# Editing a minibinder against a tRNA methyltransferase

The target was tRNA (cytidine(34)-2'-O)-methyltransferase from Alphaproteobacteria.

Target sequence: MSGAVPLLRLALYQPDIPQNTGTMLRMCACFGVAAEIIEPAGFPVSDRAFRRAGMDYLDEVMINRHDSWRRFEEWRQAAGNPRLVLTTTRGAIPHVDFRFQPGDIVMVGRESAGVPEDVHAAADARIVVPIRPGLRSINVAVTAAMVVGEGLRQLQGFTVPGAPAVVNG

Starting minibinder: RLDDLKSEEDEKLYEKRLKKTKKEQKKVSKEMEKNGLTEEVNKKFLKIHKAFLKFVEENGLKGV

All structures and binding outcomes here were computed by a prediction model, and none was measured in an assay.

## S29G and E33N

In the binder's first helix, S29 lay against target P44, while E33 formed a salt bridge with target R48 and touched R52. Predicted binding was essentially unchanged, and the starting design remained the parent sequence. G29 had no lasting contact, and N33 rested against target A49. The salt bridge was probably dispensable, as exposed ion pairs often are.

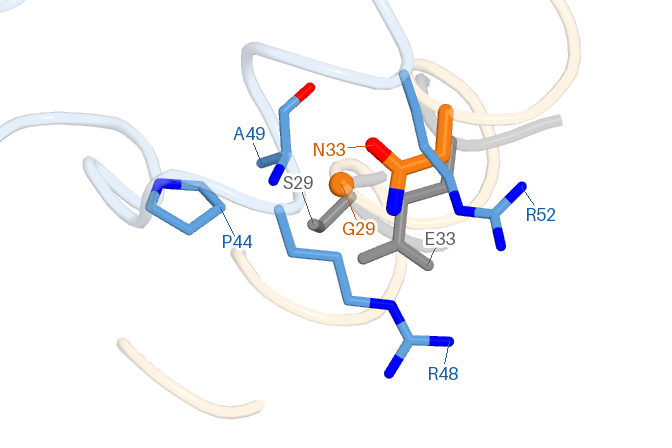
S29G and E33N near target P44, R48, A49 and R52, with old side chains gray, new ones orange and target residues blue. In every panel, a dashed line is a polar contact in that particular model; the description keeps to bonds found in a majority of the models.

## D3S and L53Y

Binder D3 sat in the N-terminal loop without a stable target contact, and L53, in the second helix, leaned on target R110. Predicted binding was much stronger, and this design became the parent sequence.

S3 stayed free, but Y53 lay against target R110 and A113 and hydrogen-bonded to S112. Binder L46 also gained contact with target D16, while binder H49 reached target Q14 and hydrogen-bonded to the backbone of P40. Tyrosine was the likelier contributor, since its ring and hydroxyl suit a partly polar loop, though the edits were not tested separately.

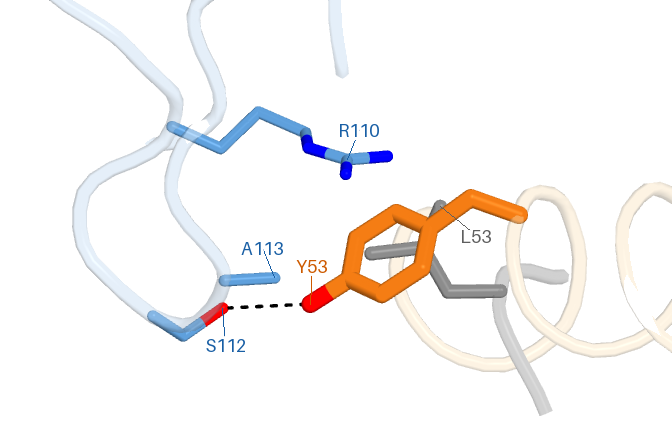
L53Y beside target R110, S112 and A113.

## E11M and F45I

E11, in the binder's first helix, had no regular partner, while F45, in the second, nestled against target P18, F43 and P44. The pair was predicted to impair binding severely and was dropped. The model could not place the binder reliably, leaving no new contacts to interpret and no way to assign the loss to either edit.

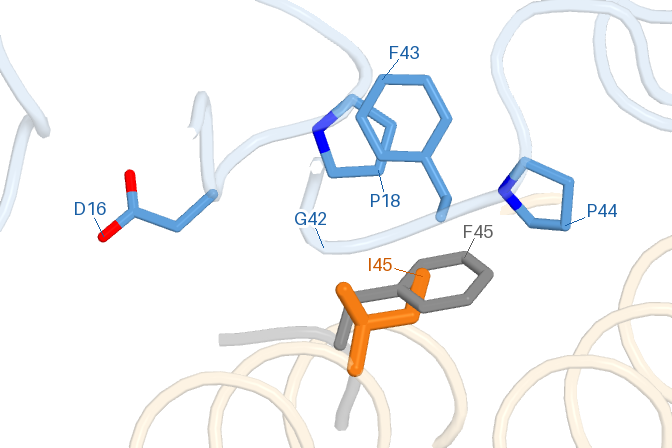
F45I with target D16, P18, G42, F43 and P44.

## H49E and K50S

Binder H49, in the second helix, touched target Q14, D16, A41, G42 and R110 and hydrogen-bonded to the P40 backbone. Its neighbor K50 only grazed target S112. Predicted binding was far weaker, so the parent sequence stood. No dependable pose emerged. Glutamate would have removed a well-surrounded ring and put negative charge near target D16 and backbone carbonyls, making H49E the likelier cause.

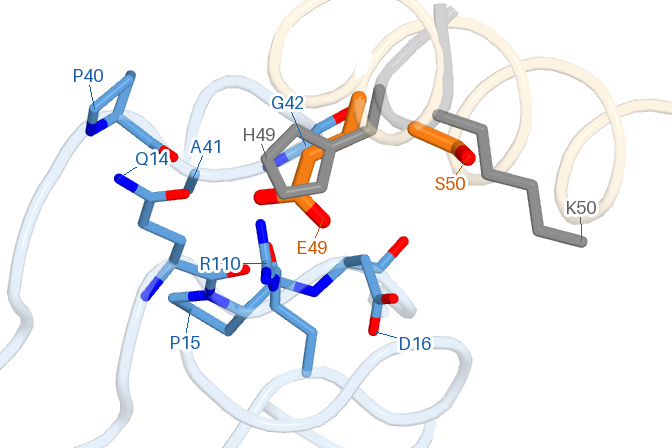
H49E and K50S laid onto the parent's pose, near target Q14, D16, P40, G42 and R110.

## Q25E, F45N and Y53W

Q25, in the binder's first helix, hydrogen-bonded to the backbone of target A41 and G42. Binder F45 covered target P18, F43 and P44, and Y53 engaged target R110, S112 and A113. Together the edits were predicted to weaken binding greatly, and none was kept.

The binder's position became uncertain. Each edit had a plausible cost: glutamate cannot donate hydrogen bonds as glutamine does, asparagine is a polar partner for a nonpolar patch, and tryptophan lacks tyrosine's hydroxyl.

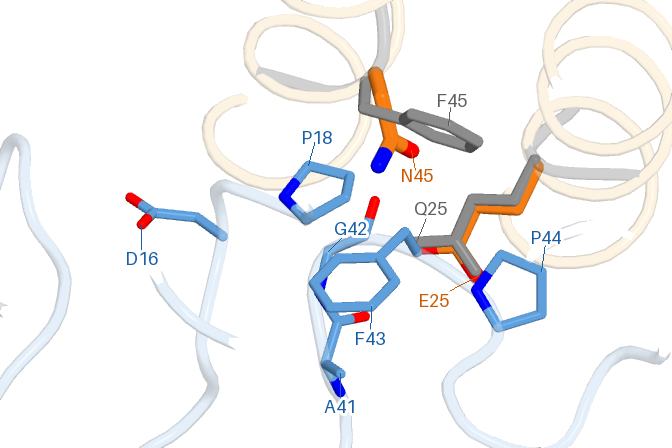
Q25E and F45N laid onto the parent's pose, near target P18, A41, G42, F43 and P44.

## L18F and E57R

Binder L18 rested on target P40 from the first helix, and E57, in the second, made no persistent contact. Much weaker predicted binding left the parent sequence in place. F18 still touched target P40 and R57 remained free, so the contacts did not explain the loss.

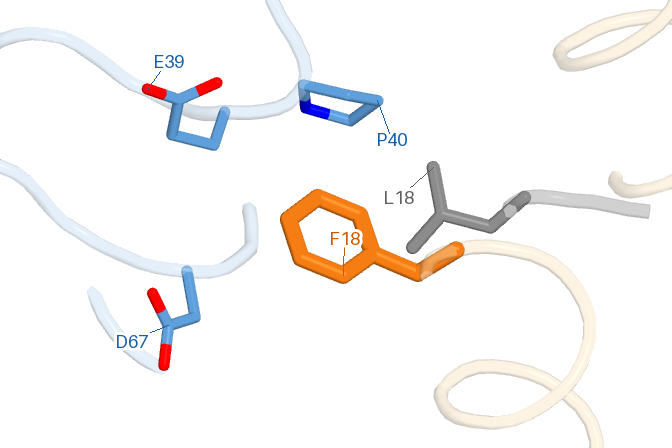
L18F beside target E39, P40 and D67.

## N42E and F52I

Both positions lay in the binder's second helix, where N42 brushed target I17, P18 and Q19, and F52 sat against target P40. These edits were predicted to impair binding and were not retained.

E42 lay against target P18 and Q19 and hydrogen-bonded to the Q19 backbone, but I52 lost touch with the target. Elsewhere, binder E33 gained contact with target R52, binder F45 with target G42, and binder Y53 hydrogen-bonded to target D16. Losing the ring against the proline may have outweighed those additions.

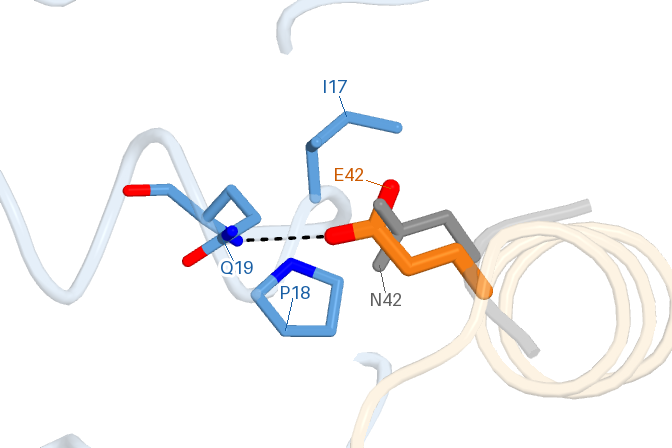
N42E with target I17, P18 and Q19.

## M32Y and H49Y

Binder M32, in the first helix, touched target A49 and F50, while H49 sat among target Q14, D16, P40 to G42, and R110. Predicted binding fell sharply, and the design was set aside. It could not be docked with confidence. Tyrosine may have been too long for the histidine's niche, although added bulk at binder position 32 could also have mattered.

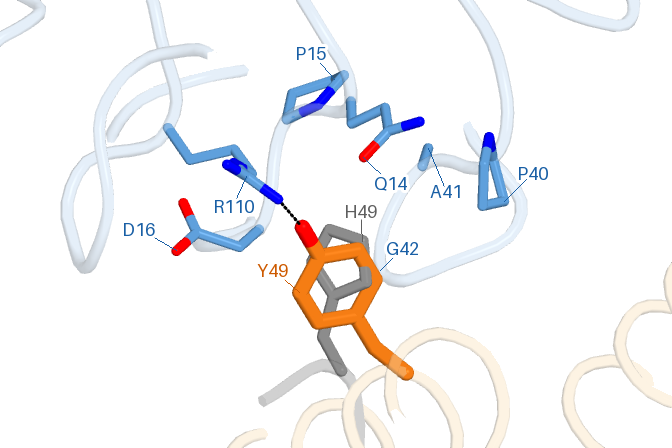
H49Y among target Q14, D16, P40, A41, G42 and R110.

## L18N, Q25M and F52E

Binder L18 and F52 both contacted target P40, and binder Q25 hydrogen-bonded to the target backbone just beyond it. This design had far weaker predicted binding and was discarded. The model found no convincing arrangement for the complex. The edits had plausibly reversed the chemistry this loop needed, offering polar groups to the proline ring and a nonpolar one to the exposed backbone.

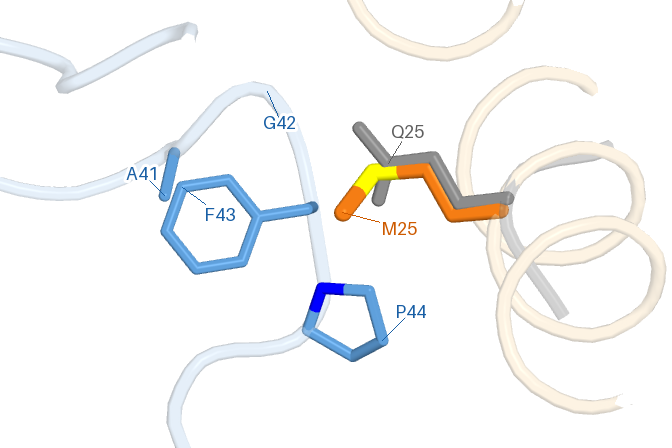
Q25M laid onto the parent's pose, near target A41, G42, F43 and P44.

## E11M, F45I and V56T

The earlier pair returned with V56T, in the binder's second helix. Neither E11 nor V56 had a consistent partner, and F45 lay on target P18, F43 and P44. Predicted binding was stronger, and all three edits entered the parent sequence.

M11 lay against target R70, presumably along its aliphatic stem, and I45 touched target P18 and G42. Binder Y14 gained a hydrogen bond to target Q14 and contact with S68, and binder E15 formed a salt bridge with target R71. Binder H49 lost its contact with target Q14 and its hydrogen bond to P40.

Only V56T separated this design from the much weaker E11M and F45I pair, yet T56 made no stable target contact. The contacts left that reversal unexplained, but isoleucine at binder position 45 was evidently acceptable in this setting.

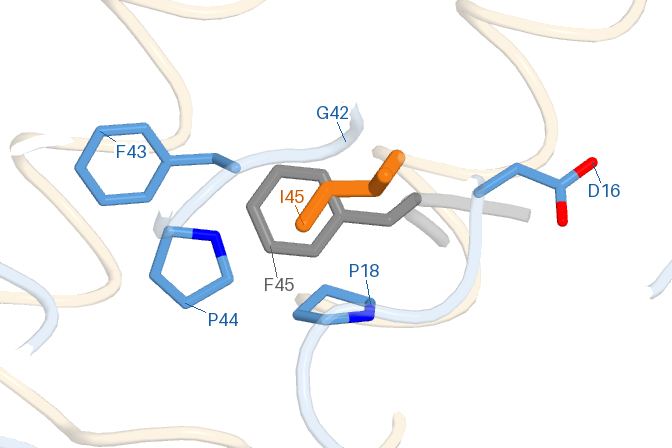
F45I near target D16, P18, G42, F43 and P44.

## K6P, L37Y and G63I

Binder K6, early in the first helix, skimmed target R70. L37, in the loop between the binder's helices, touched target P18, Q19 and A53, and G63, in its tail, lightly met target W69 and D118. Predicted binding was weaker, and the parent sequence was kept.

P6 contacted target R70, I63 met target D118, and Y37 kept target P18 and Q19 but not A53. Binder Y14 traded its hydrogen bond with target Q14 for one to the D67 backbone, and binder E33 left target R52. A poorer fit of the ring at 37, or stiffening at either end of the binder, could have been responsible.

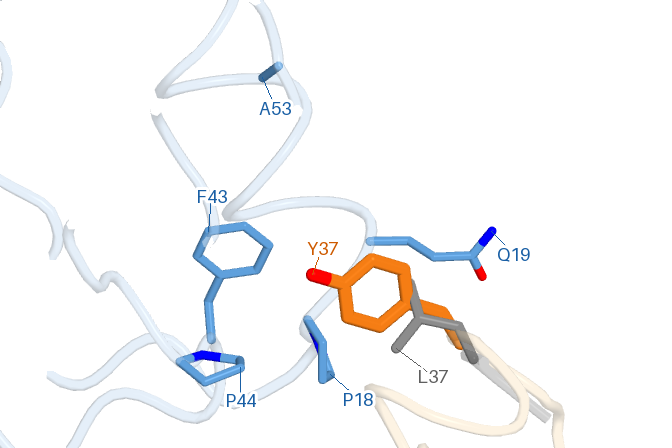
L37Y beside target P18, Q19, F43, P44 and A53.

## I45M and V64M

Binder I45 sat against target P18 and G42, and the C-terminal V64 made a backbone-to-backbone hydrogen bond with target W69. The two methionines were predicted to impair binding heavily and were not adopted. No trustworthy pose remained. Flexible methionine may have fitted position 45 less well than a more rigid side chain, but the terminal edit could not be excluded.

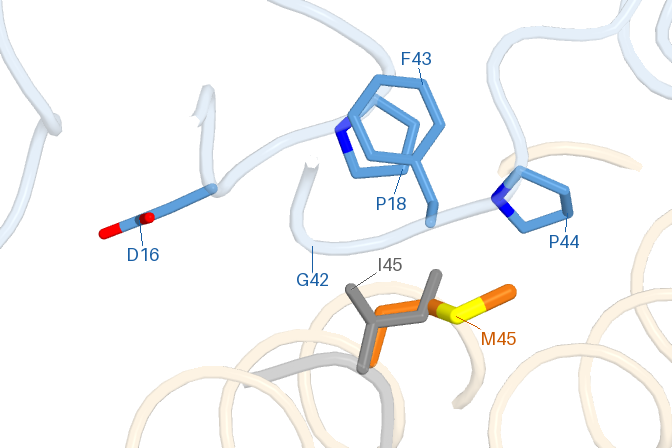
I45M with target D16, P18, G42, F43 and P44.

## Y14I, K22L and L37F

In the binder's first helix, Y14 hydrogen-bonded to target Q14 and touched S68, while K22 lay along target E39 and formed a salt bridge with D67. Binder L37 met target P18, Q19 and A53. Predicted binding was much weaker, leaving the parent sequence unchanged. The binder's placement was unresolved. Nonpolar residues at 14 and 22 could not have supplied the hydrogen bond or salt bridge, and a ring at 37 may again have fitted poorly.

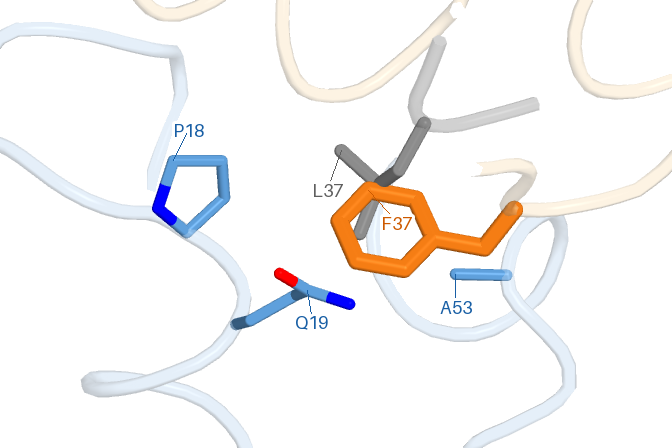
L37F beside target P18, Q19 and A53.

## L5P and K62E

Binder L5, at the start of the first helix, touched target R70, and K62, in the tail, made glancing contact with target P116. The pair was predicted to improve binding, and both edits were carried forward.

P5 had no lasting target contact, while E62 settled against target P116. Proline is often comfortable at the start of a helix, and glutamate may have suited the nearby target arginines better than lysine. The small contact changes did not establish either explanation.

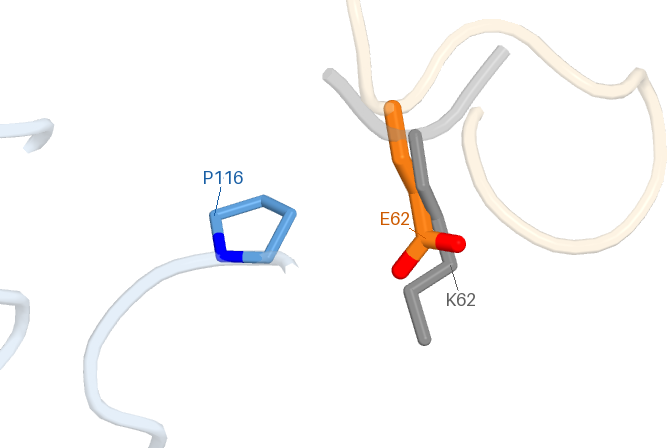
K62E beside target P116.

## L46G and F52W

Along the binder's second helix, L46 touched target D16 and F52 touched target P40. Predicted binding weakened drastically, and neither edit was kept. The model gave no reliable complex. Glycine would have removed a contact and probably destabilized the helix, while tryptophan may have crowded the proline.

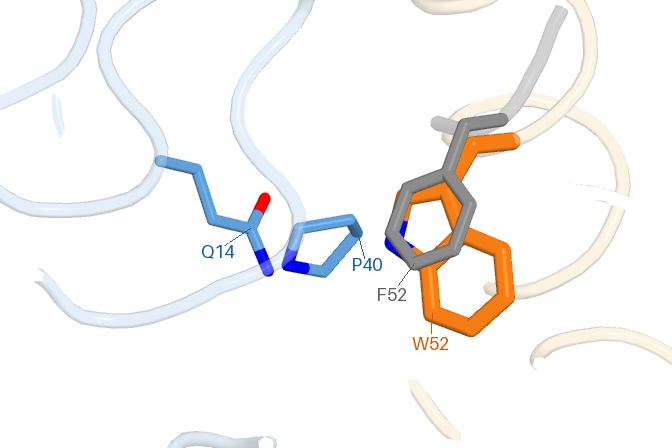
F52W near target Q14 and P40.

## E15I and Q25N

In the binder's first helix, E15 formed a salt bridge with target R71, and Q25 hydrogen-bonded to the backbone of target A41. The edits were predicted to impair binding greatly, so the parent sequence stayed.

I15 had no regular partner, and N25 touched target P44 without the backbone hydrogen bond, probably because asparagine was too short. Binder V64 gained a backbone hydrogen bond with target R70, but binder N42 lost its hydrogen bond to target Q19 and binder Y53 left target A113. The missing polar links likely contributed.

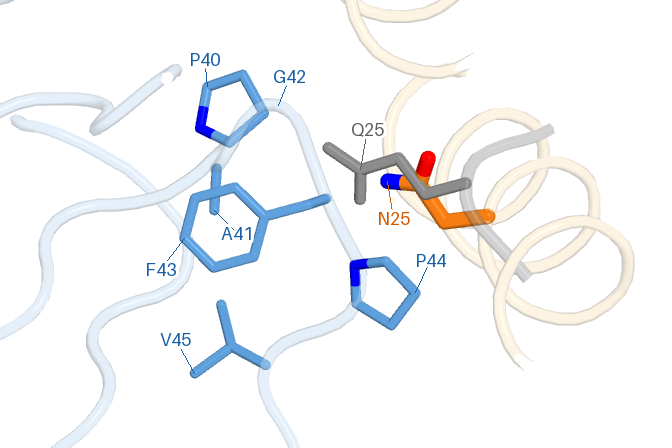
Q25N beside target P40, A41, G42, F43, P44 and V45.

## L37K, I45L and E62P

Binder L37 contacted target P18 and Q19, binder I45 met target P18 and G42, and binder E62 lay on target P116. Far weaker predicted binding ruled this design out. Its pose was too uncertain to read. Lysine would have brought charge to the nonpolar contact at target P18, leucine would have reshaped that contact, and proline may have redirected the tail.

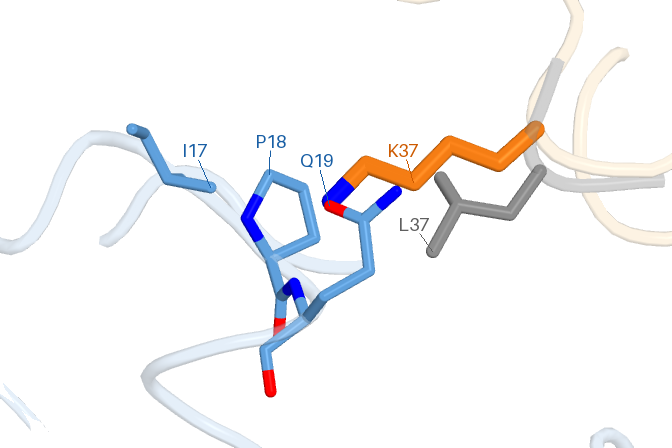
L37K laid onto the parent's pose, near target I17, P18 and Q19.

## The resulting binder

The best design came from the L5P and K62E step and carried D3S, L5P, E11M, F45I, L53Y, V56T and K62E. Its interface was modelled with confidence, and its predicted binding was much stronger than that of the starting design.

Final sequence: RLSDPKSEEDMKLYEKRLKKTKKEQKKVSKEMEKNGLTEEVNKKILKIHKAFYKFTEENGLEGV

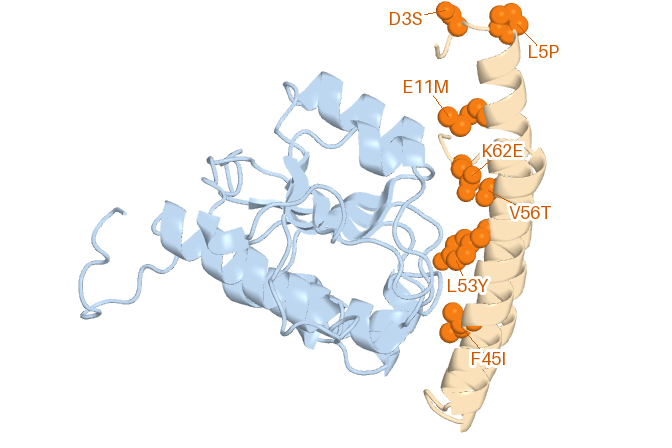
The final complex, with the target pale blue, the binder pale orange and side chains that differ from the start as orange spheres.

## What this target wants from a binder

The predictions favored nonpolar cover for the target's loop prolines: binder L18 and F52 on P40, binder L37 and I45 on P18, and binder M32 on P44. They favored precise polar partners alongside, with binder Q25 and H49 hydrogen-bonding to the target backbone at A41 and G42. Tyrosine at binder position 53, part of the largest predicted gain, ended up against target R110 and A113, with hydrogen bonds to D16 and the Q14 backbone.

Along the binder's first helix, the favored design paired M11 with the target arginines R70 and R71, Y14 with target Q14, E15 with target R71, and K22 with target D67. The starting salt bridge to target R48 appeared optional.

The predictions argued against replacing binder Q25 or H49, putting aromatic or charged residues at 37, changing the ring at 52, or stripping the polar groups from 14, 15 and 22. Position 45 accepted phenylalanine or, alongside T56, isoleucine, whereas designs with asparagine, methionine or leucine there fared poorly. Because every design combined edits, these preferences are inferences about individual positions.